Sequence changes in a nanobody designed against a Methylobacter YqcC family protein

The target, a YqcC family protein from Methylobacter: MVCDKRQRIAELLFDVEVQLRRLNYWQVTVPSIEALSSGLPFSCDTLTFPQWLQFIFLPKMHNLIECSAPLPTACAITPYAKEYFKRTDAGVQTLLAHLNEIDTLLTDL

The starting nanobody, numbered sequentially along its chain: EVQLVESGGGLVQAGESLRLSCAASGSIFSSFIMGWYRQPPGKQREGVAAILYTGLTSYAESVKGRFAISKANAKNTVYLQMNSLRPEDTAVYYCKVDDGNLSYWGQGTQVTVSS

Predicted starting complex, target first:
Amino acid sequence: MVCDKRQRIAELLFDVEVQLRRLNYWQVTVPSIEALSSGLPFSCDTLTFPQWLQFIFLPKMHNLIECSAPLPTACAITPYAKEYFKRTDAGVQTLLAHLNEIDTLLTDL
Amino acid sequence: EVQLVESGGGLVQAGESLRLSCAASGSIFSSFIMGWYRQPPGKQREGVAAILYTGLTSYAESVKGRFAISKANAKNTVYLQMNSLRPEDTAVYYCKVDDGNLSYWGQGTQVTVSS
Repeated sequence: MVCDKRQRIAELLFDVEVQLRRLNYWQVTVPSIEALSSGLPFSCDTLTFPQWLQFIFLPKMHNLIECSAPLPTACAITPYAKEYFKRTDAGVQTLLAHLNEIDTLLTDL
Repeated sequence: EVQLVESGGGLVQAGESLRLSCAASGSIFSSFIMGWYRQPPGKQREGVAAILYTGLTSYAESVKGRFAISKANAKNTVYLQMNSLRPEDTAVYYCKVDDGNLSYWGQGTQVTVSS
């Protein structure tokens, strides 16, 4: 069960990256050190949600999985993502589904 | 339980170089983001440089081209190479390590650049 969950989450992290690239959210420019240092949830004061996914969440999760470190529980990514994308009708449903499955797996830990 | 130990600070003349090191001790699984911050006399602490798990780096505009951050993954150690130092670089320099779960701060090392 635990090994399956970690591997499934790793697959979903790559799928999230694919969706960010497909939706043209994946950027080459790294945000400022100040933007990367936000203390607020989802870095909501300094990063867009796609930037938070690309530069904070995905690297953090890959790192924790690679090092067999404890994964976070109760991330609640899906509600935030739905609010962020509420006026973006097309193209994000697959991304949201991936994020929801990640949330579900992390909550079951 | 995690301690960060900065070293390499000191007094130098403008135009000279220093290399700061920050080594993490204790139970850190890995280093997600490592970075350097500084607090100039009478001012608020400001970000200087960061290096992400992926190796990507970010710098404050005031140090781009002069400072370089690097890390030694096997040692959980981050370095800051500071070249072409200026009096305005005078500050206490702190390292910060985020291991994916918690953030840790060092005690700081003084860098003083005289004209």

All structures and outcomes here are computed rather than measured, with each change in binding reflecting how a prediction model rates that variant's interface.

1. We begin with S31P+L52F, in the binder's CDR1 and CDR2 loops, and this design ranks worse than the starting sequence. Proline restricts the backbone and phenylalanine adds bulk, but neither nanobody is placed reliably on the target, so contacts cannot explain the result. The start remains the parent sequence, the one on which the next substitutions are made.

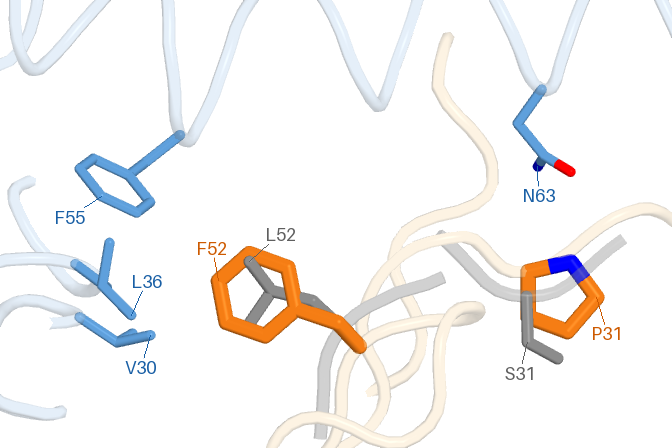
S31P+L52F is shown with target Val30, Leu36, Phe55 and Asn63, with old side chains in gray, new ones in orange and target residues in blue. In every panel, a dashed line is a polar contact in that particular model; the text follows the consensus of the predictions, so the two can differ.

2. Next comes S30G in CDR1, which is predicted to be deleterious. Glycine removes the serine side chain and allows the loop more freedom. Where the binder sits is still uncertain, though, so we cannot point to any lost interaction. The parent sequence keeps Ser30.

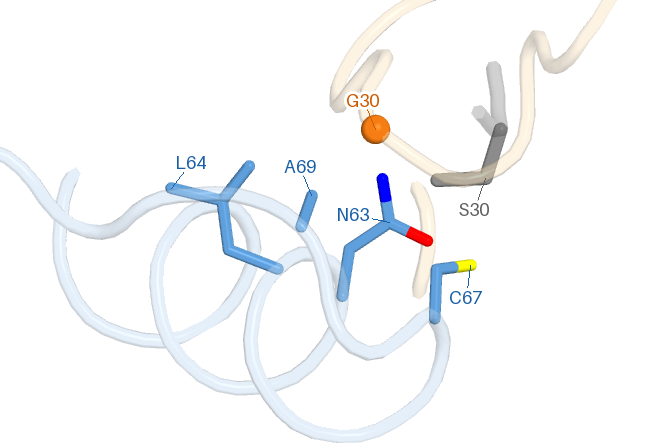
S30G is shown with target Asn63, Leu64, Cys67 and Ala69.

3. With S31I+S58T we get a better predicted binder, and the model now settles on a position for it. In CDR2, binder Thr58 lies against target Val30 and Ile33 and hydrogen-bonds to the backbone of target Pro31. Threonine plausibly suits this spot because it offers both a methyl group for nonpolar neighbors and a hydroxyl for exposed backbone. In CDR1, binder Ile31 only grazes target Asn63. The substitutions arrive together, so we cannot credit either alone, and both enter the parent sequence.

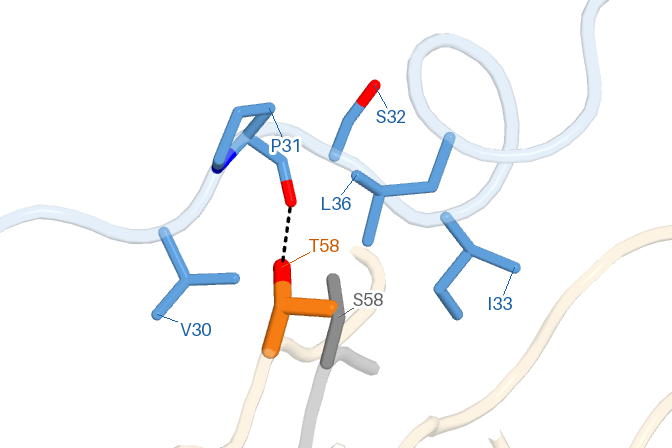
S58T is shown with target Val30, Pro31, Ser32, Ile33 and Leu36.

4. The CDR1 substitution F32Q ranks far worse. In the parent sequence, the ring of binder Phe32 rests on Ile56, Pro59 and Lys60, a helical part of the target. With glutamine there, the binder has no dependable placement. A reasonable inference is that this patch favors a broad nonpolar surface, which a flexible amide cannot supply. We keep Phe32.

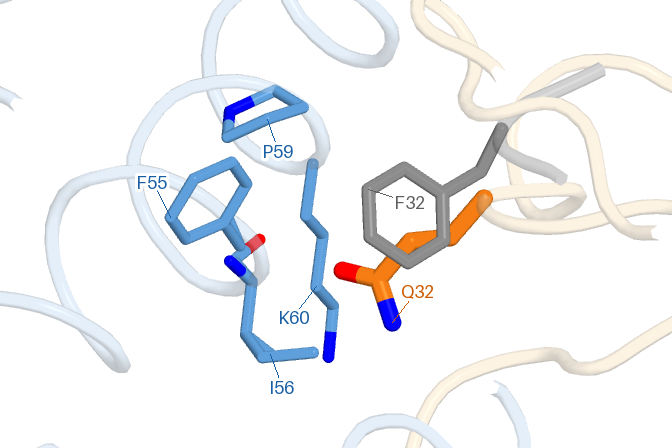
F32Q is shown with target Phe55, Ile56, Pro59 and Lys60.

5. S30E, in the same loop, is expected to reduce affinity sharply. Binder Ser30 touches target Cys67 and uses its backbone to hydrogen-bond to target Asn63, whereas the glutamate design yields no trustworthy arrangement of the complex. A longer, negatively charged side chain may be hard to accommodate beside these uncharged residues. The substitution is dropped.

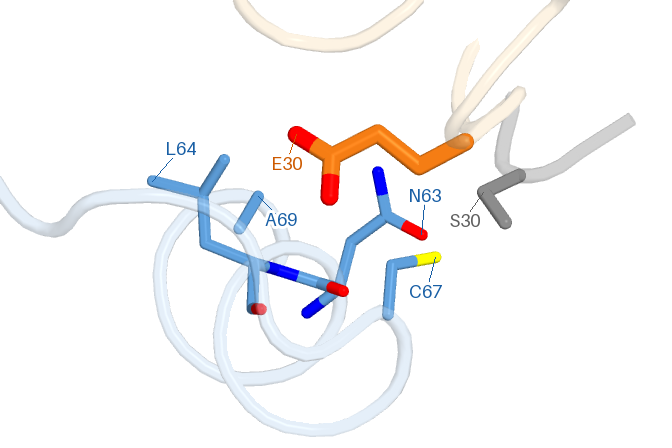
S30E, laid onto the earlier design's pose, is shown with target Asn63, Leu64, Cys67 and Ala69.

6. Moving to CDR2, Y53S is predicted to be beneficial. For all its size, binder Tyr53 makes only glancing contact with target Pro59. The serine sits against target Asn63 instead, and its neighbor, binder Thr54, comes to rest on Pro59. Removing an underused ring may let the loop fit more closely along the helix. Ser53 joins the parent sequence.

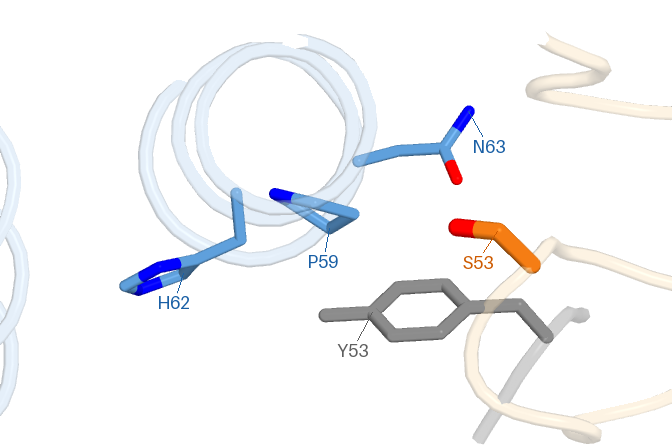
Y53S is shown with target Pro59, His62 and Asn63.

7. The design F32L+A50I is inferior by the score. In CDR2, binder Ile50 keeps alanine's contact with target Ile33 and also reaches target Leu36. In CDR1, however, Leu32 retains only target Lys60, giving up Ile56 and Pro59, and the backbone of binder Gly100 loses its hydrogen bond to that lysine. The losses may outweigh the gain, although we cannot separate the two substitutions. Neither is carried forward.

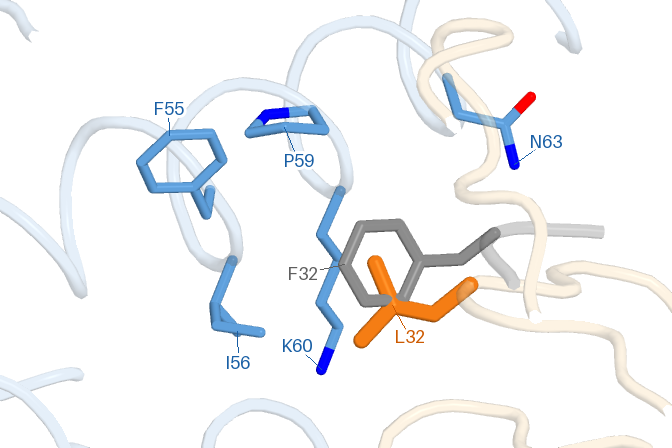
F32L is shown with target Phe55, Ile56, Pro59, Lys60 and Asn63.

8. At the same positions, F32Y+A50S gives a much poorer predicted binder. Each substitution adds a hydroxyl to a nonpolar side chain at the interface: binder Phe32 lies on target Ile56, Pro59 and Lys60, and binder Ala50 on target Ile33. Burying a hydroxyl without a partner can be costly, but the new complex is too uncertain to show whether that happens at either site. The parent sequence is unchanged.

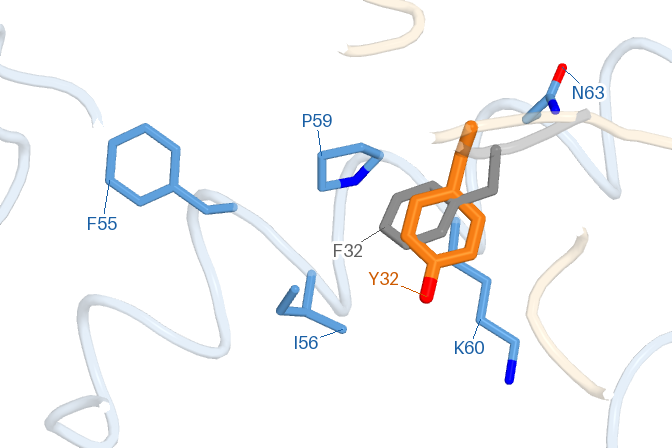
F32Y is shown with target Phe55, Ile56, Pro59, Lys60 and Asn63.

9. S30L+T54V ranks worse than the parent sequence. Binder residue 30 shifts from target Cys67 to Leu64, while Val54 only brushes target Pro59, where threonine sits firmly. Other contacts go too: binder Phe29 leaves target Pro70, and target Asn63 loses both its hydrogen bond with the binder's Ile31 backbone and its contact with binder Ser53. The more hydrophobic pair seems to disturb how CDR1 and CDR2 are seated, and we keep neither.

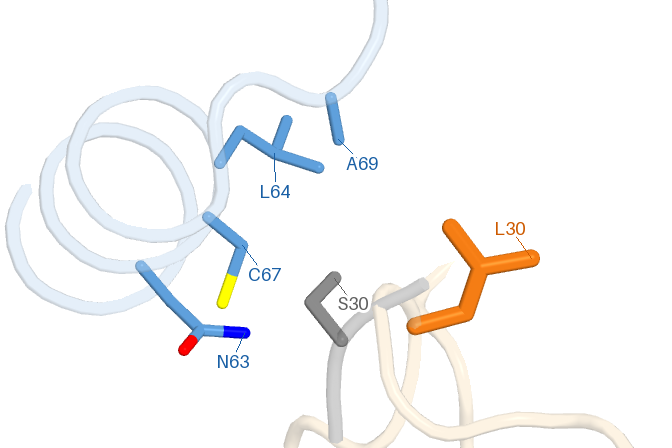
S30L is shown with target Asn63, Leu64, Cys67 and Ala69.

10. Now take F32P+D99E, which is predicted to be strongly deleterious. Proline removes the binder ring that covers target Ile56, Pro59 and Lys60, and it constrains the CDR1 backbone. Glutamate lengthens a CDR3 residue, Asp99, that scarcely reaches target Leu64. The model can no longer position the binder with confidence. Given F32Q, we might suspect the missing ring, but this design does not isolate it. Both substitutions are discarded.

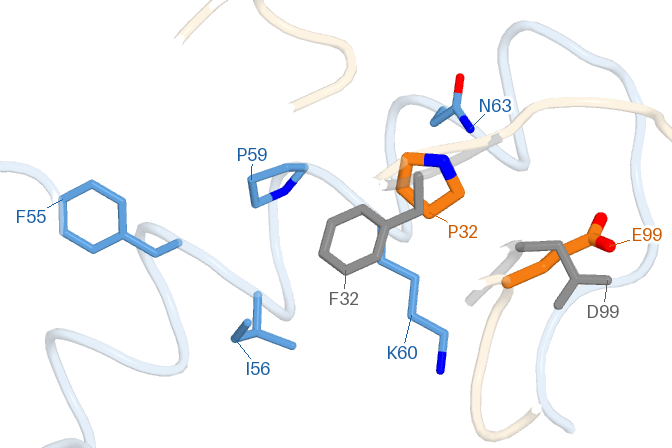
F32P+D99E, laid onto the earlier design's pose, is shown with target Phe55, Ile56, Pro59, Lys60 and Asn63.

11. S30H+F32L+G100W is predicted to be neutral, although the contacts change considerably. Binder His30 trades target Cys67 for Leu64 and makes a backbone hydrogen bond to target Lys60. Binder Leu32 this time keeps phenylalanine's partners. In CDR3, Trp100 lies against target Phe57 and Lys60, replacing glycine's backbone hydrogen bond. Binder Ile33 also gains target Leu36, and binder Asp99 forms a salt bridge with Lys60. Against that, binder Phe29 loses target Pro70, and binder Ile31 and Ser53 lose their interactions with target Asn63. Gains and losses apparently cancel, and the parent sequence stands.

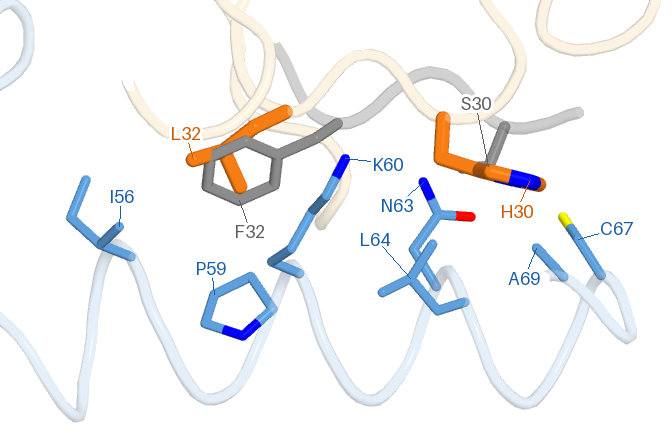
S30H and F32L are shown with target Ile56, Pro59, Lys60, Asn63, Leu64, Cys67 and Ala69.

12. The combination F32Y+K96Y+G100M is expected to enhance affinity. Binder Tyr32 sets its ring against target Phe55, Pro59 and Lys60 and hydrogen-bonds to the Phe55 backbone. In CDR3, where Lys96 hardly meets target Ser37, Tyr96 rests on target Ile33 and Ser37. Binder Met100 exchanges glycine's backbone hydrogen bond for packing against target Lys60 and Leu64. Elsewhere, binder Ile33 gains target Leu36, framework Tyr37 gains target Glu34, and binder Phe29 moves from target Pro70 to Leu64. Binder Ser30 leaves target Cys67, and binder Ile31 loses its backbone bond to target Asn63. Added packing is a plausible explanation, though no substitution can take the credit alone. Notice that F32Y also appears in design 8, with the opposite outcome, so the accompanying substitutions matter. All three enter the parent sequence.

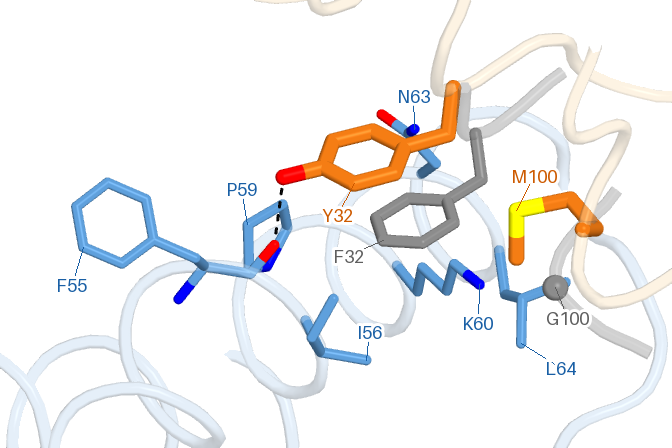
F32Y and G100M are shown with target Phe55, Ile56, Pro59, Lys60, Asn63 and Leu64.

13. In CDR3, N101D makes a poorer predicted binder. Binder Asn101 hydrogen-bonds to target Lys60, while aspartate lies against the lysine and forms a salt bridge. Binder Ile31 regains its backbone bond to target Asn63, and binder Tyr32 and Thr54 pick up target Ile56 and Pro59, respectively. Meanwhile, binder Phe29 loses target Leu64 and Ala69, and binder Tyr37 loses target Glu34. These mixed changes do not clearly explain the decline, but they warn us that a new salt bridge need not help. Asn101 stays.

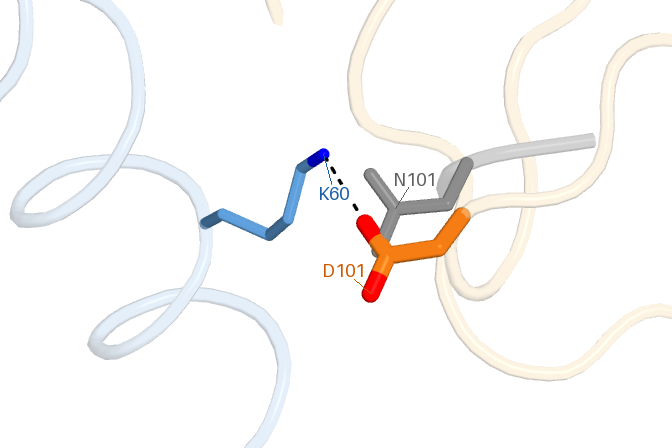
N101D is shown with target Lys60.

14. The CDR1 substitution I33L is superior by the score. The binder's isoleucine touches target Leu36, and leucine keeps that contact while also reaching the target's own Ile33. Binder Ile31 gains the backbone bond to target Asn63, and binder Tyr32 and Thr54 gain target Ile56 and Pro59. Binder Phe29 lets go of target Leu64 and Ala69, as binder Met100 does of target Lys60. Most of these secondary shifts also occur in design 13, which suggests that the benefit is local: moving the side chain's branch one carbon outward may fit this hydrophobic patch better. Leu33 goes into the parent sequence.

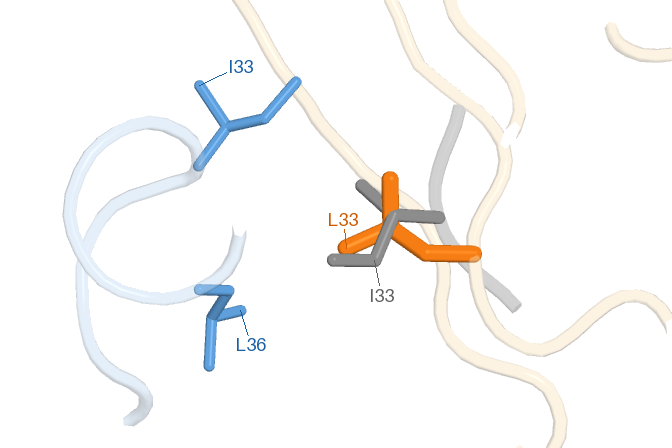
Binder I33L is shown with target Ile33 and Leu36.

15. On this new parent sequence, N101D leaves the ranking about the same. The hydrogen bond to target Lys60 again becomes a salt bridge, now without changes elsewhere. Binder Asp98 already pairs with that lysine in the parent sequence, so another carboxylate may have little to add. Aspartate helps in neither background, and we retain Asn101.

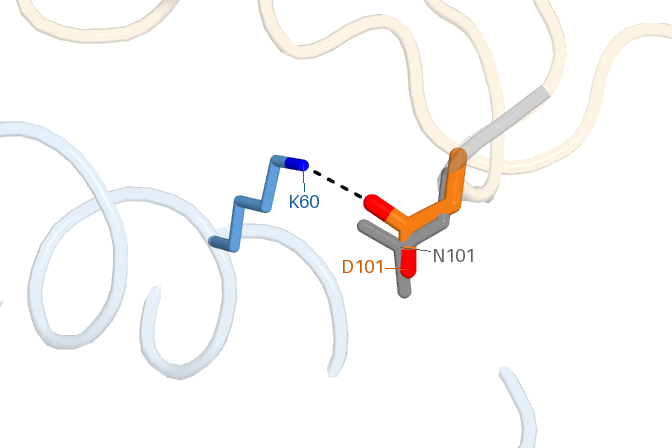
N101D is shown with target Lys60.

16. S30G is expected to leave affinity essentially unchanged. Binder Ser30 hydrogen-bonds to target Asn63, and glycine bonds to the same residue through its backbone, which may be why the side chain is dispensable here. In design 2 the same substitution ranks worse, so this tolerance depends on the surrounding sequence. We keep Ser30.

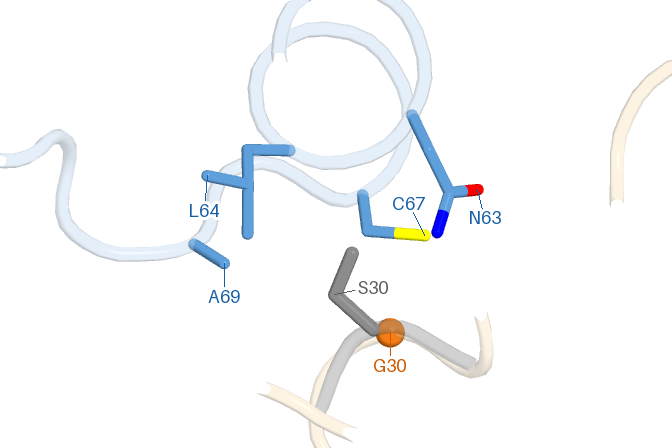
S30G is shown with target Asn63, Leu64, Cys67 and Ala69.

The best overall is design 14, which carries S31I+F32Y+I33L+Y53S+S58T+K96Y+G100M. It ranks far better than the start, and its interface is predicted with confidence.

Its sequence is: EVQLVESGGGLVQAGESLRLSCAASGSIFSIYLMGWYRQPPGKQREGVAAILSTGLTTYAESVKGRFAISKANAKNTVYLQMNSLRPEDTAVYYCYVDDMNLSYWGQGTQVTVSS

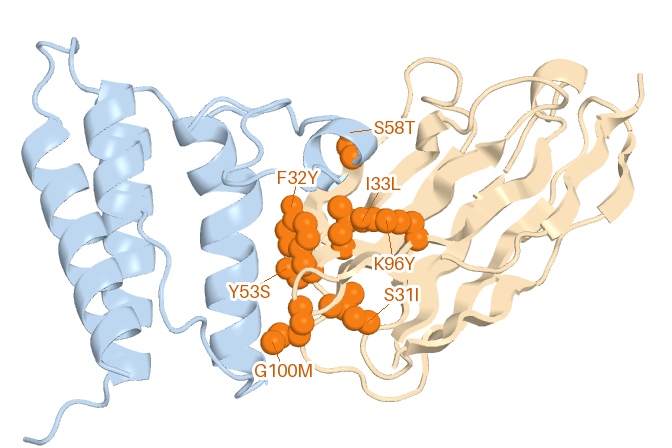
The whole final complex is shown with the target in pale blue, the binder in pale orange and the side chains that differ from the start as orange spheres.

So what does this target want from a binder? Along target residues 55 to 64, the predictions favor an aromatic ring at binder position 32, with tyrosine also able to bond to the target's Phe55 backbone. Around that ring, binder Asp98 and Asn101 give target Lys60 a charged and a neutral partner, while binder Ser30 and the Ile31 backbone hydrogen-bond to target Asn63. Binder Met100 covers target Leu64, and a small residue at binder position 53 appears to help Thr54 settle on target Pro59.

Along target residues 30 to 37, the predictions favor nonpolar packing edged with hydrogen bonds. Binder Leu33, Ala50 and Leu52 cover target Ile33 and Leu36, and binder Leu56 meets target Val30. Binder Thr58 both packs against the target's loop and bonds to its backbone. Binder Tyr37 and Tyr96 engage target Ser37, and the backbone of binder Gly47 bonds to target Glu34.

On the binder, the predictions disfavor glutamine at 32 and glutamate at 30, and they offer no reward for aspartate at 101. Proline at 31 or 32, serine or isoleucine at 50, and the pair S30L+T54V also deserve caution, although we see them only in combined designs, where the blame cannot be assigned to one substitution.